Engineer: A phenylalanine on a strand, with serine-rich and charged loops nearby, marks this site on 5-hydroxyisourate hydrolase from Pezizales.

The target sequence is: MSTPTPAPKPAVTCHVLNTATGKPAPGIPCTLSRFLKLDDGTPSSSSFEVARALTNDDGRVAQWETRQKGAAGRLVVEEGFTYKIRFETWEYFGGETFFPYVEVVFTVKDAAQHYHIPLLLAPYSYTTYRGS

The starting design, an 82-residue minibinder, is: SEKMLRDYEAYMSSLTSSVFEESPSMPEERFEKLVKKLIAALEEIIGNFAEKVGDEELTEKLKAKAKELLESLKAKYKAAQQ

Here is the predicted structure of the unmutated complex.
């Protein structure tokens, strides 16, 4: 995360901690995708990328490269939609991991809130939760 | 910008393929609703491209690709229904 940047926080942030070493996990490619949602609320398994980033030296995504129309560079989340973050964990562990990647799926029920997704990552386990 | 065009074309193709993989056993009414949502998503992607690139000719190429993908999706669905 670049602390000198005055830009507002994005609606979604994440933090990857390597629990085997107790240190942040830098350089992990992350993609954020939004699922399609039918008018009757029926879920769809189809999703499309709305943003991408790499975790920084602190293991965090502080800013996204967005693919959203409008507010250029600013990530916007849509109320009532489901999103996922895909963490590309394979290369980070040099292939010495059970996980080719990790995906965390979450809902946005209140678009005014901030959504922080920590990932506590080890080669053969991970934990996630809604952070703050 | 030709590199960005190819990236966005691949991205739209991936999304359209995902919709097809979900759709072959889907009732026609549900498929039509899903296609409407796909169209809205493709328009969002094209709009973002247009804002970032600002090249009308390249944007028109991306729109043409979206039409092609949608027509291919509909044809594949129809074939799967027999």
């Amino acid at each position: 995360m670049s602390t000198p940047t005055p830009a507002p926080k994005p609606a979604v942030t994440c933090h990857v901690l390597n629990t085997a070493t107790g240190k942040p996990a830098p350089g992990i490619p992350c993609t954020l995708s939004r699922f399609l949602k039918l008018d009757d609320g029926t879920p769809s398994s189809s999703s499309f990328e709305v943003a991408r980033a790499l975790t920084n030296d602190d293991g965090r995504v502080a800013q996204w490269e967005t693919r959203q129309k409008g507010a250029a560079g600013r990530l916007v989340v849509e109320e009532g939609f489901t999103y996922k973050i895909r963490f590309e964990t394979w290369e980070y562990f040099g292939g010495e991991t059970f996980f080719p990647y990790v995906e965390v799926v979450f809902t946005v029920k209140d678009a005014a809130q901030h959504y922080h997704i920590p990932l506590l990552l080890a080669p053969y386990s991970y934990t996630t939760y809604r952070g703050s | 910008s030709e590199k960005m065009l190819r990236d966005y074309e691949a991205y739209m193709s991936s999304l359209t393929s995902s919709v097809f993989e979900e759709s072959p056993s889907m009732p026609e009414e549900r498929f039509e609703k899903l296609v409407k949502k796909l169209i809205a998503a493709l328009e969002e992607i094209i709009g973002n491209f247009a804002e970032k690139v600002g090249d009308e000719e390249l944007t028109e190429k991306l729109k043409a690709k979206a039409k092609e993908l949608l027509e291919s999706l509909k044809a594949k669905y129809k074939a799967a229904q027999q």

How do they meet?

Analyst: Through two binder helices. Y11 and L15 on helix 1, and A41, E44 and I45 on helix 2, gather around that phenylalanine, target F48. All structures and outcomes here come from computation, not experiment.

Engineer: Take the claim that the L34→R variant binds better than the starting design. Agree or disagree?

Analyst: Disagree; it is predicted to bind worse. Binder L34, on helix 2, rests against target L36 and L38, and a charged side chain probably suits those leucines poorly. The variant has no reliable pose, so its new contacts are unknown.

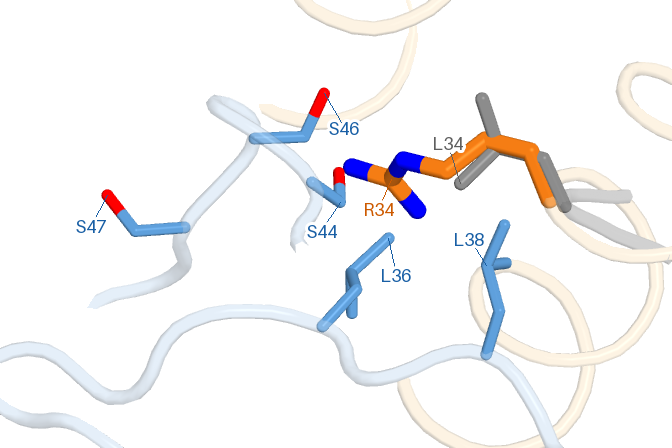
L34→R overlaid on the earlier pose near target L36 and L38, with the old side chain gray, the new one orange and target residues blue. These views use one predicted model apiece and draw its polar contacts as dashes; the text follows the consensus of the predictions, so the two can differ.

Engineer: Label the variant with Y11→H, V19→N and K37→R as gain, loss or neutral.

Analyst: A large predicted loss. Binder Y11 lies against target F48, E49 and R67, V19 grazes target L36 and S46, and binder K37 forms a salt bridge with target D39. Arginine keeps that charge, but the variant cannot be placed confidently, and no single replacement can be blamed.

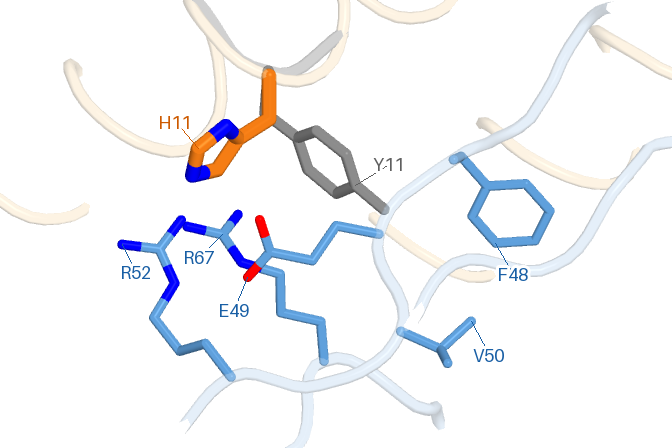
Y11→H overlaid on the earlier pose, near target F48, E49 and R67.

Engineer: Can D7→S, S18→D, L38→V and A41→S together be regarded as beneficial?

Analyst: No, they are predicted to be strongly detrimental, with no dependable pose. Binder D7 gives up the charge that pairs with target R67, and position 41 gains a hydroxyl where alanine meets target F48. Either could hurt. Binder S18 and L38 only brush the target beforehand.

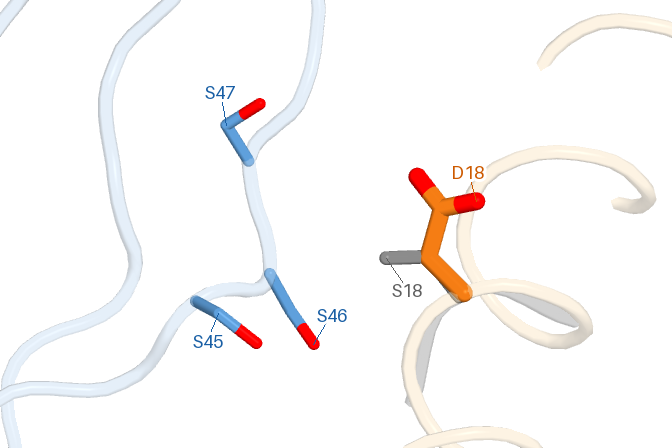
S18→D overlaid on the earlier pose, beside target S45, S46 and S47.

Engineer: For Y8→V, R30→K and E44→I, is my colleague right to expect poorer binding than the running best?

Analyst: Yes, predicted binding is far poorer. Binder Y8 leans on target R67, R30 on target L38, and E44 pairs with target R34 while touching F48. Isoleucine cannot keep that salt bridge and the other replacements shorten their side chains, though the resulting arrangement is uncertain.

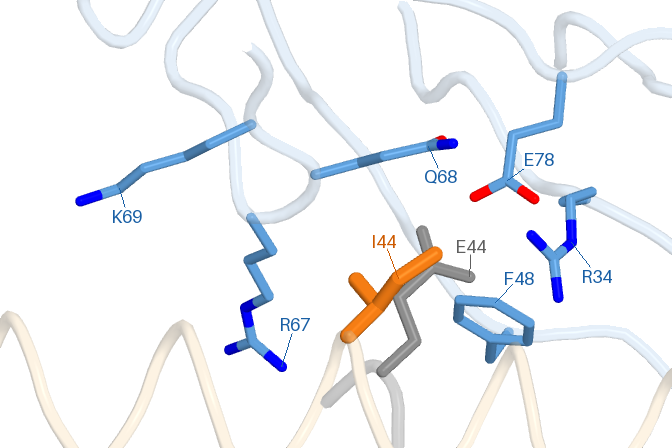
E44→I with target R34, F48 and Q68.

Engineer: Suppose I claim that the variant with Y8→F, S18→A, R30→I and E44→F beats the running best. Do you agree?

Analyst: I disagree; modelled binding is worse. Binder position 8 stays aromatic, but phenylalanine at 44 cannot pair with the charge of target R34. No trustworthy pose shows whether the new ring reaches target F48, or whether I30 still meets target L38.

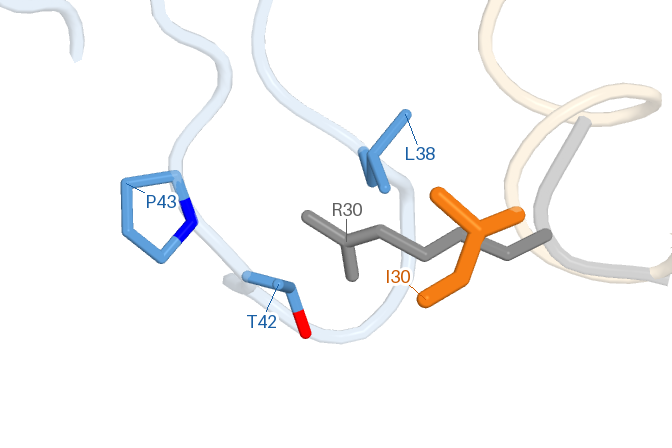
R30→I overlaid on the earlier pose, near target L38, T42 and P43.

Engineer: Is Y11→Q with L15→Q and L34→R a gain, a loss or neutral?

Analyst: A large computed loss. These binder positions cover target F48, L36 and L38, and all become more polar at once. The complex is left undefined, but losing so much nonpolar contact is a plausible cause.

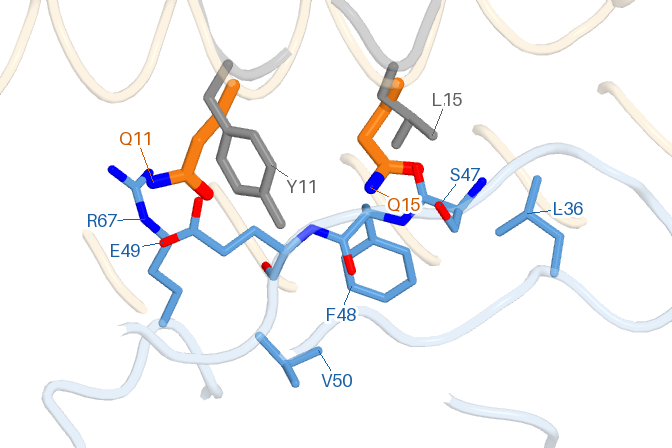
Y11→Q and L15→Q overlaid on the earlier pose, near target F48, E49 and R67.

Engineer: Do D7→L, E22→M, K37→L and K52→Y help engage the target?

Analyst: No, they are predicted to do considerable harm. The original binder residues make salt bridges to target R67 and D39, and hydrogen bonds to the target's S44 to S46 stretch and T66 backbone. The greasier replacements probably cannot sustain that network, and no convincing pose emerges.

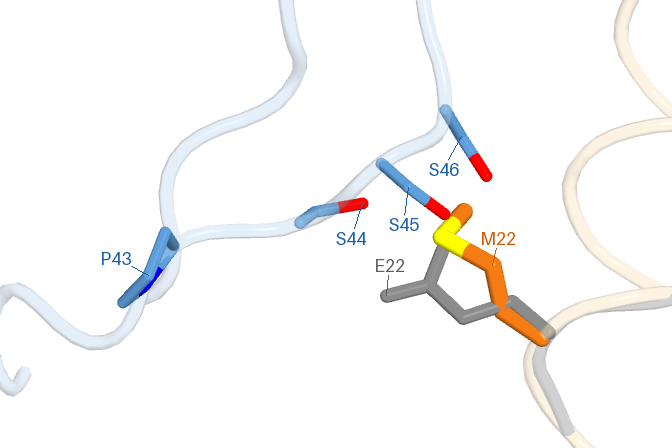
E22→M overlaid on the earlier pose, beside target S44, S45 and S46.

Engineer: With Y11→W, S18→A and K52→I, my colleague thinks binding falls below the running best. What is your opinion?

Analyst: The prediction agrees: binding is weaker. Tryptophan adds bulk where binder Y11 meets target F48 and R67, and isoleucine lacks the amine that lets binder K52 bond to the target's T66 backbone. Without a firm pose, both explanations stay tentative.

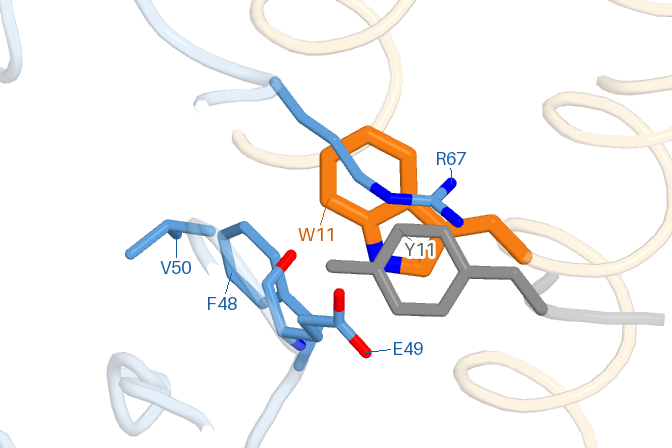
Y11→W with target F48, E49 and R67.

Engineer: The claim is that L34→E improves on the running best. Agree or disagree?

Analyst: Disagree; it is expected to bind far worse, and its placement is unresolved. Both charges have now lost as lone replacements at binder position 34, which suggests that target L36 and L38 prefer a hydrophobic neighbour.

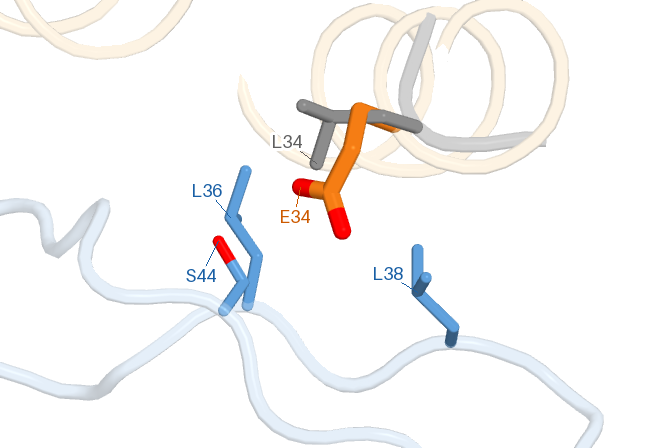
L34→E overlaid on the earlier pose, near target L36 and L38.

Engineer: How would you label K33→V: gain, loss or neutral?

Analyst: A large predicted gain, and it becomes the running best. On helix 2, K33 only skims target L38, whereas valine sits against target D39. Binder S18 gains a backbone hydrogen bond to target S46, and binder N48 trades its bond to the target's Q68 backbone for bonds to the backbones of R67 and K69. Engaging D39 may help the whole binder seat better.

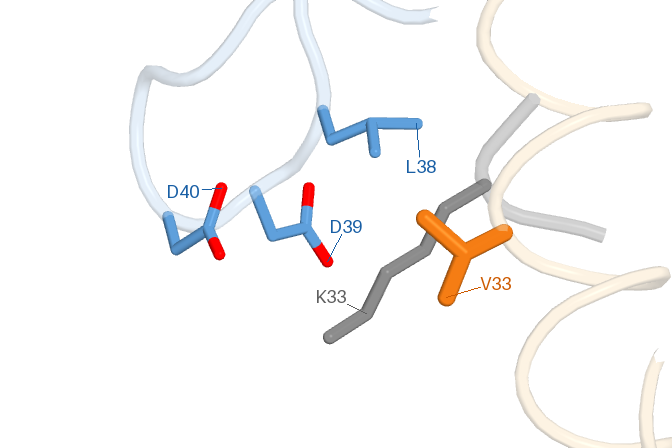
K33→V with target L38, D39 and D40.

Engineer: With V33 carried forward, are Y8→W, Y11→R and V19→I beneficial?

Analyst: No, they are computed to be very detrimental. Arginine at binder position 11 would put a positive charge where tyrosine touches target R67, and tryptophan at 8 adds bulk near that same residue. Repulsion or crowding is possible, but the new contacts cannot be established.

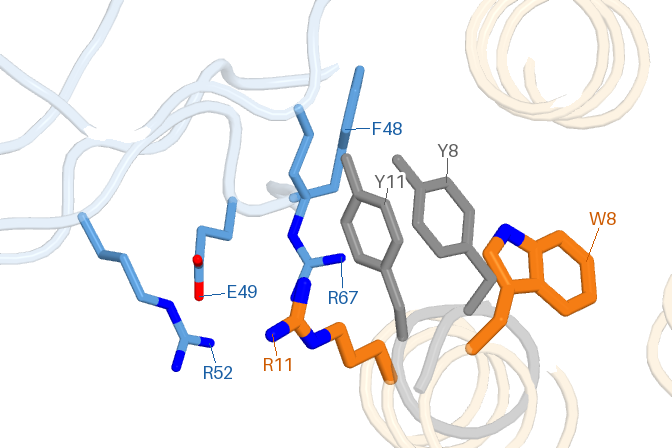
Y11→R and Y8→W overlaid on the earlier pose, near target F48, R52 and R67.

Engineer: Is it true, as my colleague thinks, that E51→K binds more poorly than the running best?

Analyst: Yes, much more poorly in the prediction. Binder E51, on helix 2, lies against target K69. Reversing its charge probably sets two lysines against each other, although no secure pose confirms it.

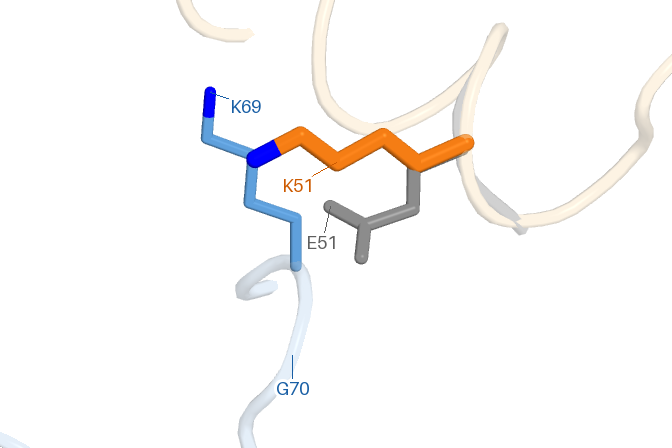
E51→K overlaid on the earlier pose, beside target K69 and G70.

Engineer: Would you agree that Y8→H, E44→L and N48→E make a better binder than the running best?

Analyst: No, modelled binding is far worse, with no settled pose. Leucine removes binder E44's pairing with target R34. Binder N48 hydrogen-bonds to the target backbone at R67 and K69, and glutamate, lacking the amide's donor group, may be unable to substitute.

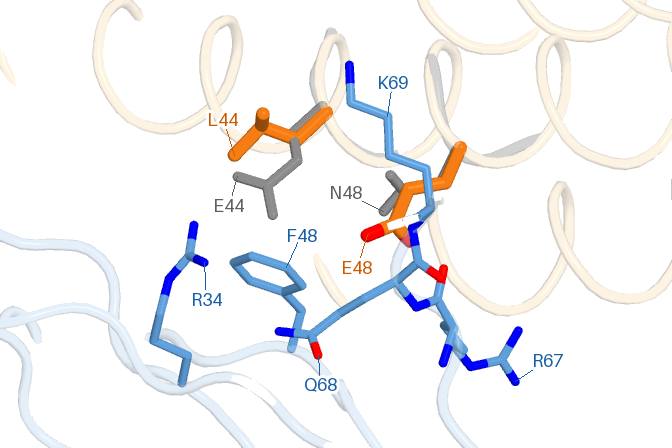
N48→E and E44→L overlaid on the earlier pose, near target R34, R67 and K69.

Engineer: Gain, loss or neutral for V19→H?

Analyst: A large predicted loss. Binder V19 bonds to target S46 through its backbone, which histidine also has, so that contact alone does not explain it. The ring may fit badly beside the serine loop, but its position is uncertain.

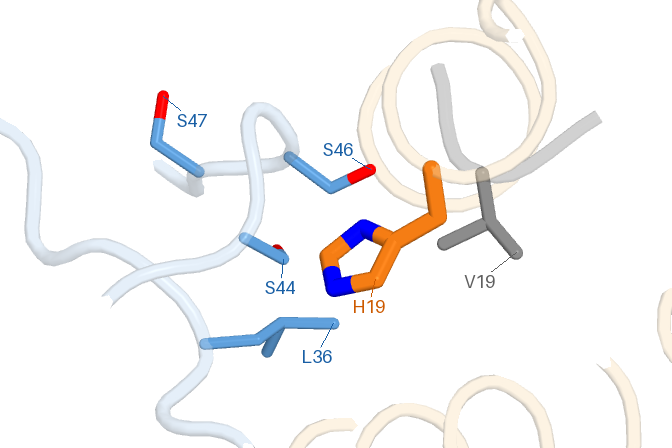
V19→H overlaid on the earlier pose, near target L36, S44 and S46.

Engineer: Can D7→L, Y11→F and L15→A be counted as beneficial?

Analyst: No, predicted binding drops sharply, and the pose is unreliable. Binder position 11 keeps a ring, but D7 loses its charge opposite target R67, and alanine offers much less than L15 to target S47 and F48. Either loss could contribute.

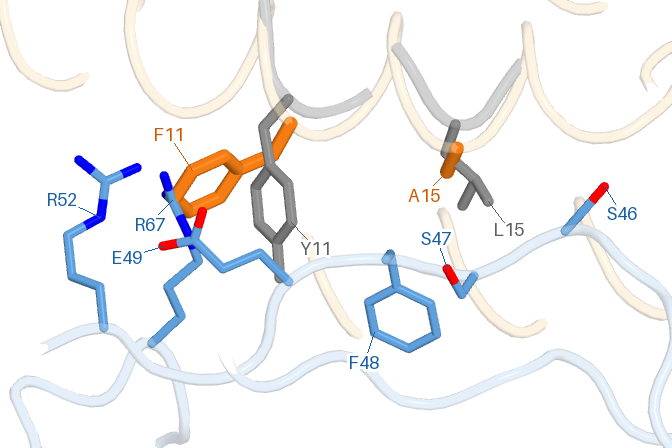
Y11→F and L15→A overlaid on the earlier pose, near target S47, F48 and R67.

Engineer: For Y11→N, S18→G and V33→K, my colleague expects poorer binding than the running best. Is that so?

Analyst: No, it is predicted to bind far more strongly and becomes the running best. Binder N11 keeps tyrosine's contacts, including the hydrogen bond to the target's E49 backbone, so a ring appears unnecessary. G18 retains the backbone bond to target S46, and the restored K33 now forms a salt bridge with target D39. Binder D7 also pairs with target R52, and Y8 settles against target R67. Smaller side chains may let helix 1 sit closer, but the credit belongs to the combination.

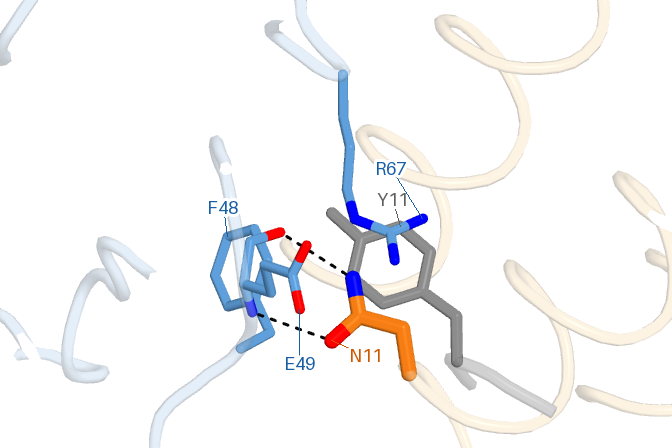
Y11→N with target F48, E49 and R67.

Engineer: Keeping those, consider D7→N, L15→I, E22→M and K37→L. Agree or disagree that this variant binds better?

Analyst: Disagree; computed binding is far worse. It removes the binder charges facing target R52, R67 and D39, along with the carboxylate that bonds to target S44, S45 and S46. It also reshapes binder L15 beside target F48. With no clear pose, these effects cannot be separated.

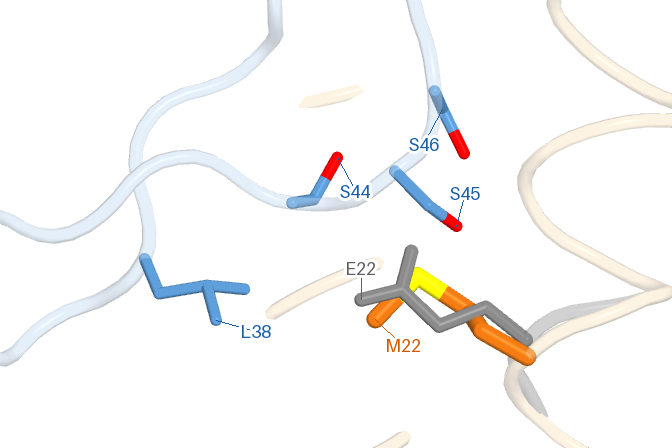
E22→M overlaid on the earlier pose, near target L38, S44, S45 and S46.

Engineer: Which label fits A10→E, P24→K, K33→N and D55→S: gain, loss or neutral?

Analyst: A predicted gain, giving a new running best. Binder N33 exchanges lysine's salt bridge for hydrogen bonds to both the side chain and backbone of target D39. Binder R30 gains contact with target L38 and a hydrogen bond to T42, while binder K37 adds packing against D39. Binder positions 10, 24 and 55 make no lasting target contact before or after, so N33 is a plausible contributor, though its effect is not isolated.

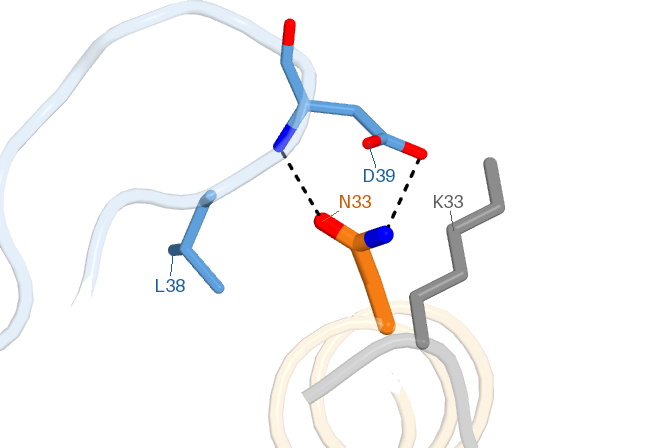
K33→N with target L38 and D39.

Engineer: Which design comes out best overall?

Analyst: That one, with a confidently modelled interface and far better predicted binding than the start. It carries A10→E, Y11→N, S18→G, P24→K, K33→N and D55→S.

Its sequence is: SEKMLRDYEENMSSLTSGVFEESKSMPEERFENLVKKLIAALEEIIGNFAEKVGSEELTEKLKAKAKELLESLKAKYKAAQQ

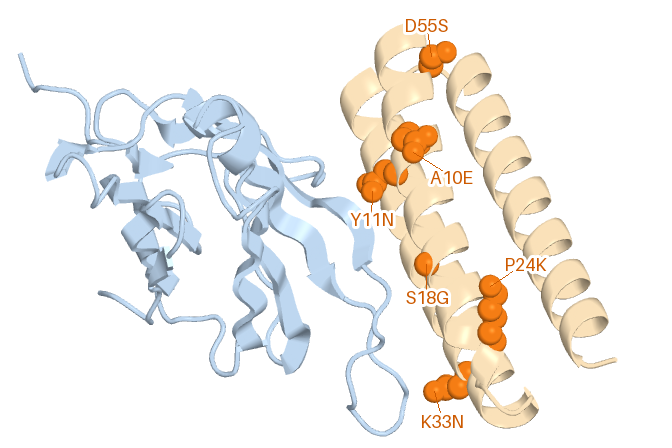
The final complex, with the target pale blue, the binder pale orange and side chains that differ from the start as orange spheres.

Engineer: What does this target want from a binder?

Analyst: The predictions favor a nonpolar centre, with binder L15, A41 and I45 around target F48, and binder L34 against target L38. Around it they favor complementary charges: binder D7 opposite target R52 and R67, E44 opposite R34, E51 beside K69, and R30 and K37 facing D40 and D39.

The target's loops appear to suit hydrogen-bonding partners: binder E22 for the serines, N48 for the R67 and K69 backbone, and N33 for D39, although valine and lysine also reach D39 in improved variants. On helix 1, the smaller N11 and G18 are favored as part of a combination.

The clearest things to avoid, each predicted to weaken binding alone, are a charge at binder position 34, lysine at 51 and histidine at 19. Removing the charges of binder D7, E22, K37 or E44 also looks unfavorable, but that evidence comes only from grouped replacements.